The target is a protein containing a VRR-NUC domain, a fold found in nucleases.

Target sequence: MALSAEQIQYLNRHAPGEAVARVLSELLLNDRDLLGIDANERSITFRFAMYLQRRCADWTVDCEYNRDGTEPKRLGHLELYPDCEDDEAKTVFPDVIVHRRGTRQNHLVLEFKKSTSRVDRQIDLRKLRGYKQQLGYEHALFVEVGTEGRAIITALEWA

Starting minibinder, 86 residues: SEARVRRAGEAAARRARARGVSADDFQFLYFITVNAGRAKGLSDEYLERLFERVARRIDELGVDNVDQLADLLYQVLDEVVAEANQ

Predicted starting complex, target first:
């Protein structure tokens, strides 16, 4: 109903994609009122994380978790903000991660954006590439969610 | 201490449960909030402050579901992180 066959097929290109597709379908079905009132991204991401944890018993799902071992996660040499010239590492807070806490077993990271957001989604895509390249996440996905009128997924991009 | 954080969380959980938020949903939010707060550098003292504030605001704001509770938790988390960095 909510996801097209093409979207499901796209998600399934990566190992966690089947679980993600099921969770996105559940979110769009069960939380239409949340999406229809343009709720903030944190409410959307926590809902997604809650559904995902139920399907990933062997992993831990966290929101806004920024530890690499005992230290804050940082991304160096990324132009997270296009007007920034320095190569200083930046502290990052991934929207949703699937991992084993206190380890470098980093399975999946997601960044969410509402279709009504004015923030450049290229910032999120740069973060996702950094998560893979510098923090060892095996899979990194950008998700854009329509939150006014119809509850739909408006963009999906594996980094 | 961790015990004080847990006690403050339990008090907030009782307020949330009285307003229809299940124990399982609160438990998930509790652990996410504690983990996020610790990742942002909050001591147990600040985490206790966070949950005490949430408990008071649940009734004041009329929090009646898990989505409203999550919004409140994130709002208070941001407030307490800012206070810790002053």
């Amino acid at each position: 109903m909510a996801l097209s066959a093409e979207q499901i097929q796209y998600l399934n290109r990566h190992a966690p994609g089947e679980a993600v597709a099921r969770v996105l379908s559940e979110l769009l079905l069960n939380d239409r009122d949340l999406l229809g009132i343009d709720a903030n991204e944190r409410s959307i991401t926590f809902r997604f994380a809650m559904y995902l944890q139920r399907r990933c018993a062997d992993w831990t799902v966290d929101c806004e978790y920024n530890r690499d071992g005992t230290e804050p996660k940082r991304l160096g040499h990324l132009e997270l903000y296009p007007d920034c010239e320095d190569d200083e590492a930046k502290t990052v807070f991934p929207d949703v991660i699937v991992h084993r806490r206190g380890t470098r077993q980093n399975h999946l990271v997601l960044e969410f954006k509402k279709s009504t957001s004015r923030v450049d989604r290229q910032i999120d895509l740069r973060k996702l590439r950094g998560y893979k390249q510098q923090l060892g996440y095996e899979h990194a996905l950008f998700v854009e969610v329509g939150t006014e009128g119809r509850a739909i997924i408006t963009a999906l991009e594996w980094a | 201490s961790e015990a004080r954080v847990r006690r403050a969380g339990e008090a907030a959980a009782r307020r949330a449960r009285a307003r229809g938020v299940s124990a399982d949903d609160f438990q998930f939010l509790y652990f996410i909030t504690v983990n996020a707060g610790r990742a942002k550098g909050l001591s147990d003292e600040y985490l206790e402050r966070l949950f005490e504030r949430v408990a008071r605001r649940i009734d004041e704001l009329g929090v009646d579901n898990v989505d409203q509770l999550a919004d409140l938790l994130y709002q208070v988390l941001d407030e307490v992180v800012a206070e810790a960095n002053q």

The site spans a target helix running through Arg42 to Arg54, a strand at Thr60 to Cys63, and nearby loops. Every structure here is computed, and each verdict on binding is drawn from those models rather than from measurement. Each mutant is compared with its parent, the best design so far.

## Mutant 1: positions 35 and 40

The starting binder has no reliably modelled pose, so its contacts are unknown. What do Asn35→Asp and Lys40→Leu, both in its helix 2, do?

Prediction: The pair is expected to reduce affinity and is dropped. The pose remains uncertain, so contacts offer no explanation.

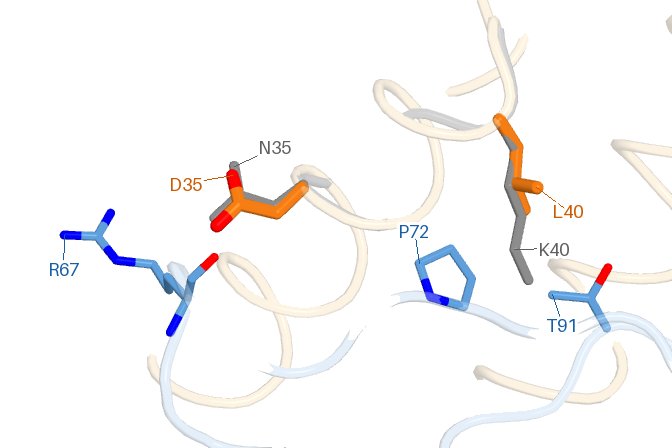
Asn35→Asp and Lys40→Leu near target Arg67, Pro72 and Thr91, with the parent overlaid on the new pose, old side chains gray, new ones orange and target residues blue. Each close-up shows one of several predicted models, with close polar atoms joined by dashes; the text goes by what most predictions agree on, which may be fewer bonds.

## Mutant 2: position 29

Binder Leu29, also in helix 2, likewise has no assignable contacts. What follows when Leu29→Gly removes its side chain?

Prediction: This is expected to enhance affinity greatly, and the mutant becomes the parent. The binder now takes a defined pose, with Gly29 just grazing target Phe46. Leucine's bulk probably kept the helix from settling against that ring.

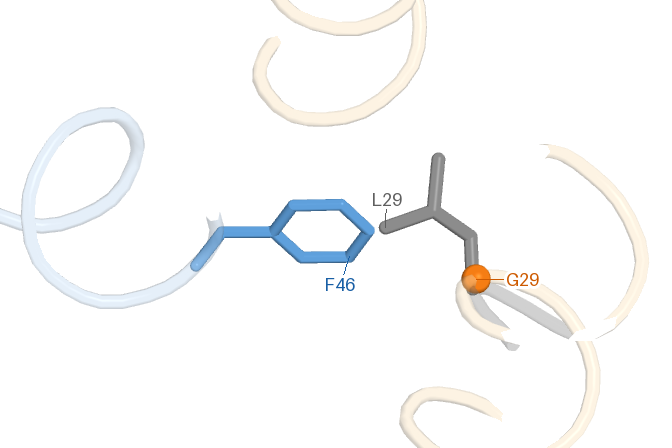
Leu29→Gly beside target Phe46.

## Mutant 3: position 74

Tyr74, in binder helix 4, rests against target Arg42 and Phe46. How does Tyr74→Lys fare?

Prediction: It is expected to hurt badly, so tyrosine stays. Lysine still touches Phe46 and forms a salt bridge with target Glu64, but the pose shifts. Binder Phe28 loses target Ala49 and Met50, and binder Ile32 loses target Asp62. The new charge pair apparently cannot repay the lost packing.

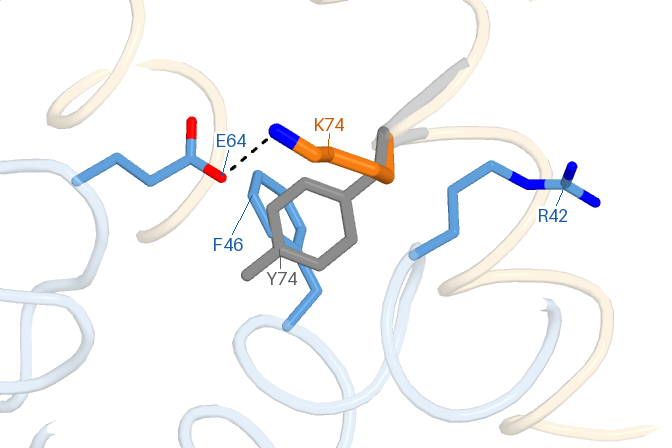
Tyr74→Lys with target Arg42, Phe46 and Glu64, the parent overlaid on the new pose.

## Mutant 4: position 28

Phe28, in binder helix 2, nestles among target Phe46, Ala49, Met50 and Gln53. What does Phe28→Asp do?

Prediction: The replacement is expected to reduce affinity sharply and is discarded. No dependable pose remains, probably because a short, charged side chain cannot cover this largely nonpolar patch and is costly to bury.

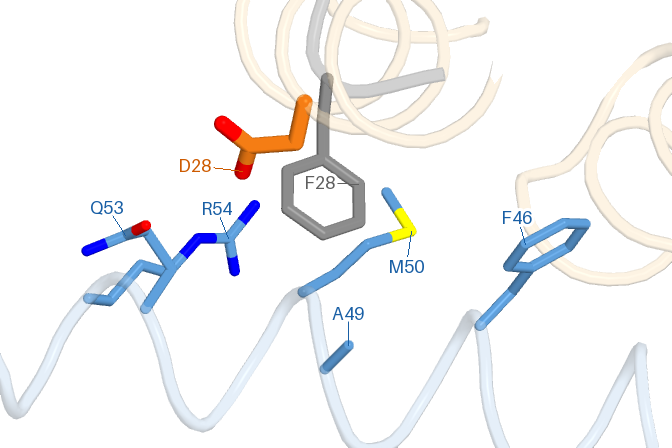
Phe28→Asp with target Phe46, Ala49, Met50 and Gln53.

## Mutant 5: positions 39 and 71

Binder Ala39, in helix 2, touches target Tyr65 and makes a backbone hydrogen bond to target Arg67. Binder Asp71, in helix 4, hydrogen-bonds to target Asn40 and Ser43. What comes of Ala39→Pro with Asp71→Glu?

Prediction: Together they are expected to hurt greatly, and neither is kept. The binder's placement becomes uncertain. Proline may distort the helix, and the longer glutamate may overshoot its partners, but their effects cannot be separated.

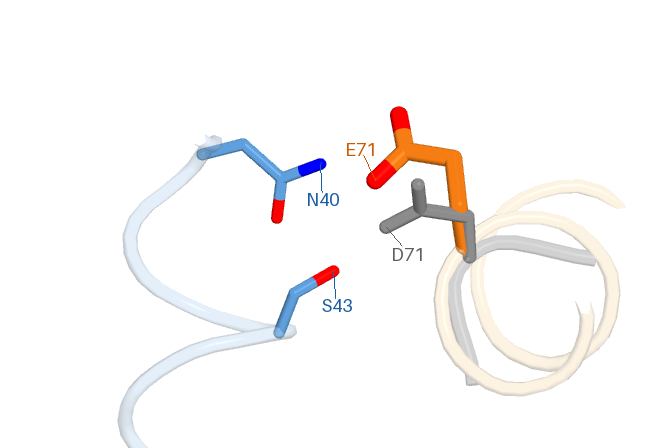
Asp71→Glu near target Asn40 and Ser43, overlaid on the parent's pose.

## Mutant 6: positions 66 and 71

In binder helix 4, Val66 leans on target Arg47, while Asp71 bonds to target Asn40 and Ser43. What about Val66→Lys with Asp71→His?

Prediction: This pair is expected to reduce affinity steeply, leaving the parent in place. The model finds no convincing pose. Lysine might repel Arg47, or histidine might disrupt the aspartate's hydrogen bonds.

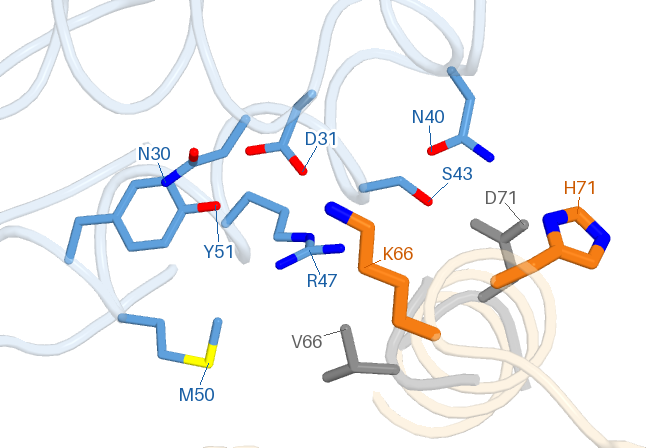
Val66→Lys and Asp71→His near target Asn40, Ser43 and Arg47, overlaid on the parent's pose.

## Mutant 7: position 74

Binder Tyr74 lies against target Phe46 and the positively charged Arg42. How does the acidic replacement Tyr74→Glu do?

Prediction: It is expected to hurt severely and is set aside. The pose is no longer well defined, suggesting that an opposite charge near Arg42 is no substitute for the ring's broad surface.

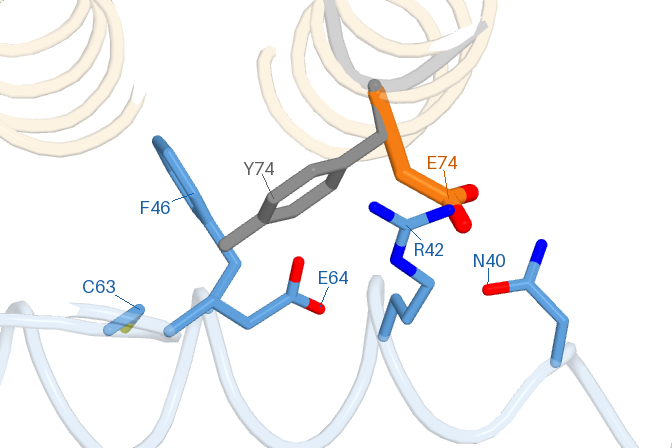
Tyr74→Glu near target Arg42, Phe46 and Glu64, overlaid on the parent's pose.

## Mutant 8: position 39

Binder Ala39 meets the target loop at Tyr65 and Arg67. What is the effect of Ala39→Ile alone?

Prediction: Isoleucine is expected to reduce affinity greatly, so alanine remains. The binder cannot be placed reliably. Space beside the loop may suit only a small residue that readily forms a helix, which would also fit the proline result.

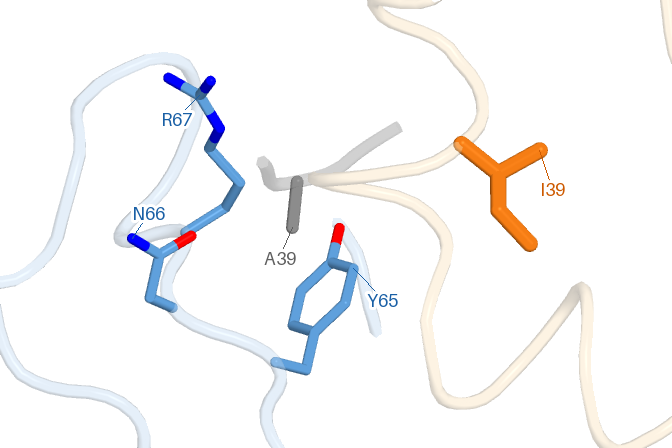
Ala39→Ile near target Tyr65, Asn66 and Arg67, overlaid on the parent's pose.

## Mutant 9: position 78

Asp78, in binder helix 4, forms a salt bridge with target Arg42. What happens with Asp78→Ala?

Prediction: The change is expected to hurt a great deal and is not kept. No trustworthy pose survives, which suggests that the salt bridge helps anchor helix 4.

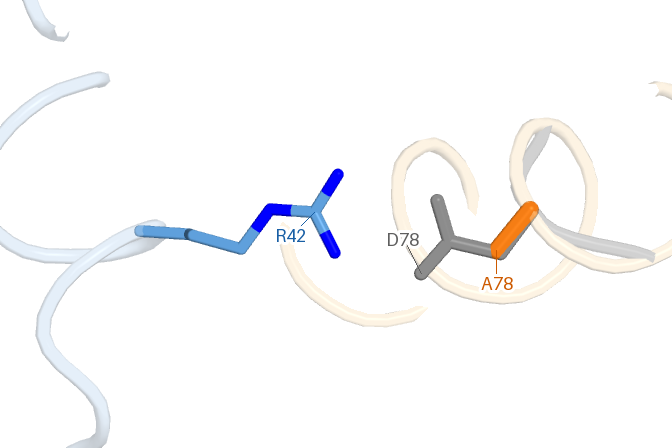
Asp78→Ala near target Arg42, overlaid on the parent's pose.

## Mutant 10: position 77

Leu77, in binder helix 4, makes no consistent contact with the target. What does Leu77→Phe bring?

Prediction: It is expected to reduce affinity, so leucine stays. The ring reaches target Arg42, Phe46 and Cys63, but the binder shifts. Its Asp25 now touches target Met50, and its Ala70 meets target Arg47 and Met50. Meanwhile, binder Asn35, Lys40 and Val66 lose their links to target Asp62, Glu64 and Arg47, respectively. The added bulk seems to displace more useful contacts than it creates.

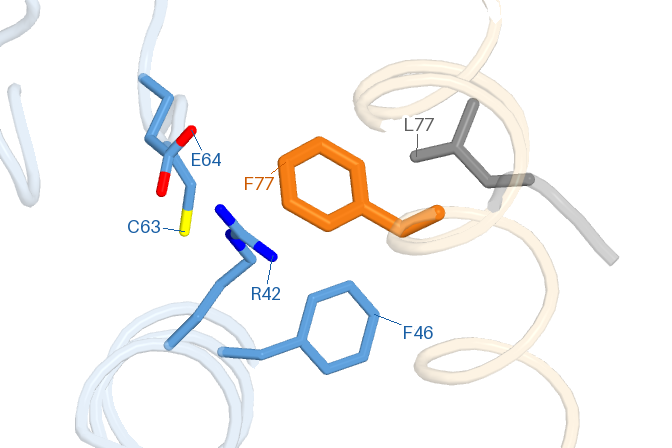
Leu77→Phe with target Arg42, Phe46 and Cys63, the parent overlaid on the new pose.

## Mutant 11: positions 25 and 31

In binder helix 2, Asp25 forms a salt bridge with target Arg54, while Phe31 has no lasting target partner. How do Asp25→Gly and Phe31→Arg fare together?

Prediction: They are expected to enhance affinity, and both pass into the new parent. Arg31 forms a salt bridge with target Asp62 and hydrogen-bonds to target Gln53 and the backbone of target Val61. Gly25 only brushes target Phe46 and Met50, and binder Val66 gains contact with Phe46. Arginine's reach to the polar strand is a plausible cause, though neither replacement is tested alone.

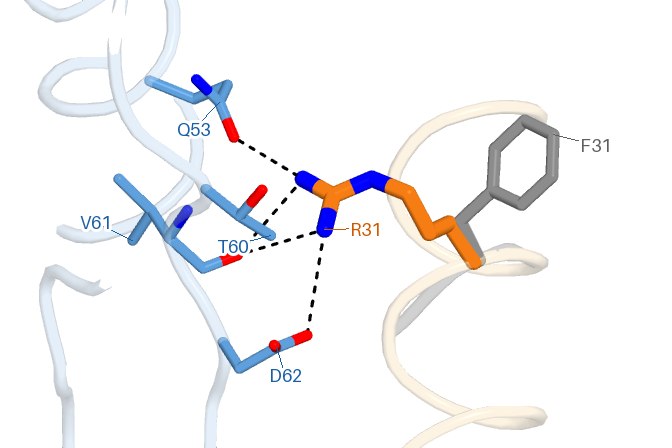
Phe31→Arg with target Gln53, Val61 and Asp62.

## Mutant 12: positions 40 and 74

Binder Lys40 pairs with target Glu64, touches target Phe93 and sits near the like charge of target Arg42. Binder Tyr74 contacts Arg42 and target Phe46. What follows from Lys40→Leu with Tyr74→Phe?

Prediction: The combination is expected to hurt greatly and is dropped. Leu40 touches target Arg67 and Phe93 but cannot form the salt bridge, and Phe74 keeps only Arg42. Binder Arg31 nears target Arg101, although binder Asp67 moves away from the like charge of target Asp31. Either the lost bridge or the lost ring contact could be responsible.

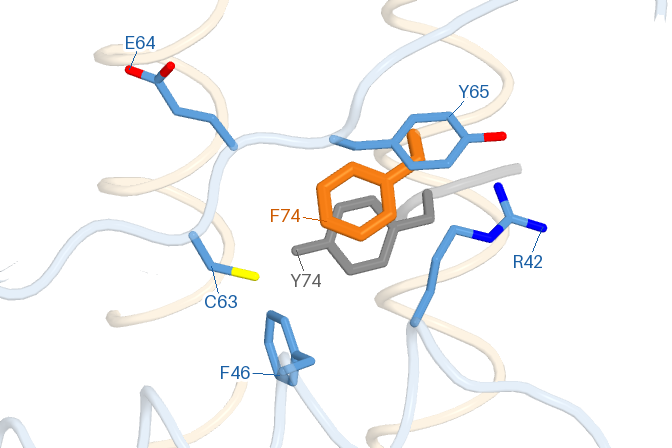
Tyr74→Phe with target Arg42, Phe46 and Glu64.

## Mutant 13: positions 74 and 78

Binder Tyr74 sits against target Arg42 and Phe46, and binder Asp78 pairs with that same arginine. What do Tyr74→Trp and Asp78→Gln do?

Prediction: They are expected to reduce affinity sharply, and the parent stands. Trp74 retains Arg42 but not Phe46, and Gln78 finds no stable partner. Binder Ala39 and Lys40 lose target Tyr65 and Glu64, respectively, while binder Asp67 again moves away from target Asp31. Losing the acid probably matters, as with Asp78→Ala, but the larger ring may contribute.

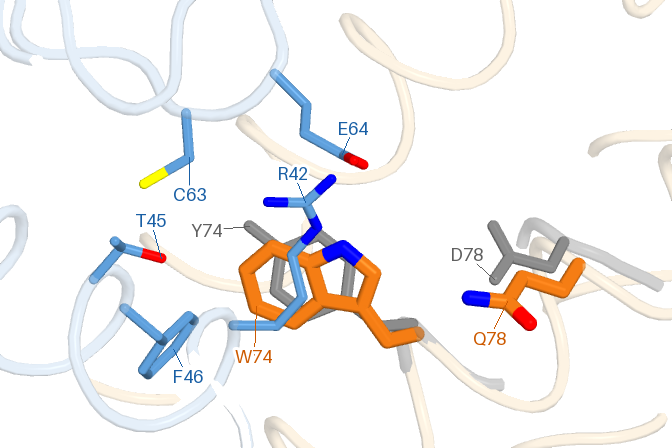
Tyr74→Trp and Asp78→Gln with target Arg42, Phe46 and Glu64.

## Mutant 14: position 25

The parent's Gly25 makes only glancing contact with target Phe46 and Met50. What comes of Gly25→Val?

Prediction: Valine is expected to help and is carried forward. It settles against Met50, and binder Asp24 gains a salt bridge with target Arg54. The benefit likely comes from covering nonpolar surface while a neighbor takes over the pairing once made by binder Asp25.

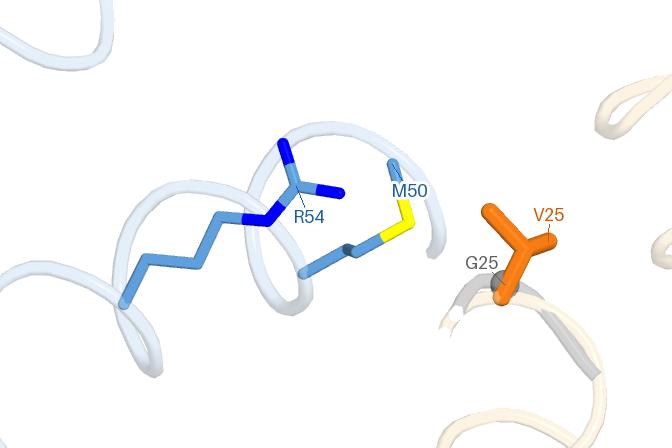
Gly25→Val with target Met50 and Arg54.

## Mutant 15: position 74

Binder Tyr74 still rests on target Arg42 and Phe46. How does Tyr74→Val compare?

Prediction: It is expected to hurt badly, so tyrosine is retained. Valine touches target Arg42 and Tyr65 but misses Phe46. Binder Asn35 loses contact with Tyr65, and binder Asp71 loses its hydrogen bond to target Asn40. Valine seems unable to fill the space as tyrosine does.

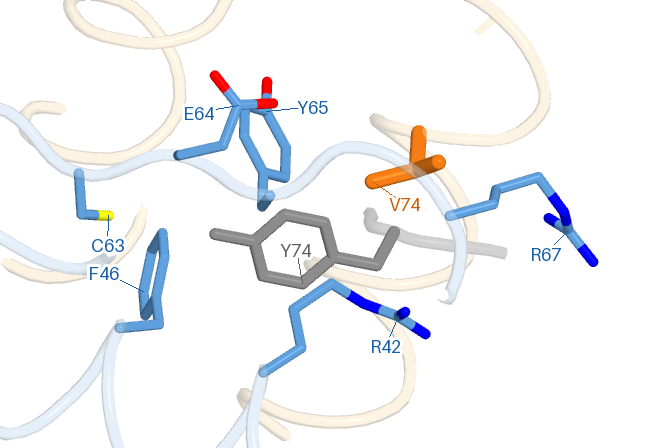
Tyr74→Val with target Arg42, Phe46 and Tyr65.

## What does this target want from a binder?

The best design is mutant 14, which carries Asp25→Val, Leu29→Gly and Phe31→Arg relative to the start. Together these are expected to enhance affinity greatly.

Its sequence: SEARVRRAGEAAARRARARGVSADVFQFGYRITVNAGRAKGLSDEYLERLFERVARRIDELGVDNVDQLADLLYQVLDEVVAEANQ

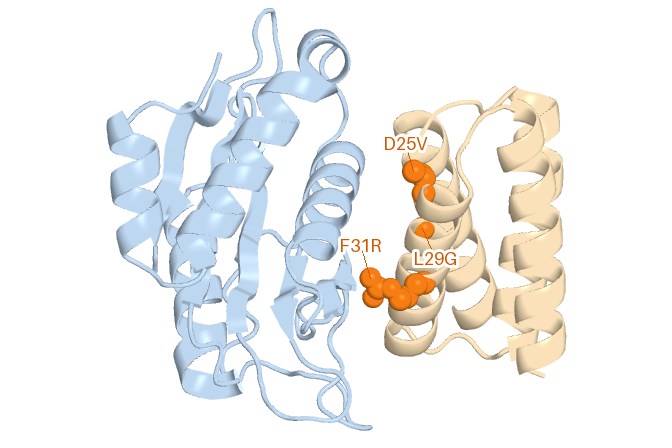
The final complex, with the target pale blue, the binder pale orange and side chains that differ from the start as orange spheres.

The predictions favor two binder helices gathered around target Phe46 and Met50. This nonpolar center calls for the binder's aromatic Phe28 and Tyr74, a tiny Gly29 and a compact hydrophobic Val25, supported by its Val66, Ala70 and Leu73.

Around the rim, they favor complementary polar groups, most clearly binder Asp78 opposite target Arg42. Binder Arg31 with target Asp62, binder Lys40 with target Glu64, and binder Asp71 with target Asn40 and Ser43 fit this pattern, though none of these positions is varied alone. Binder Asp24 and Asp67 add salt bridges to target Arg54 and Arg47, respectively.

The models argue against extra bulk at binder positions 29, 39 and 77, an acid at 28, a charged or small residue at 74, and removing the acid at 78. They also suggest judging any new contact by what it displaces elsewhere.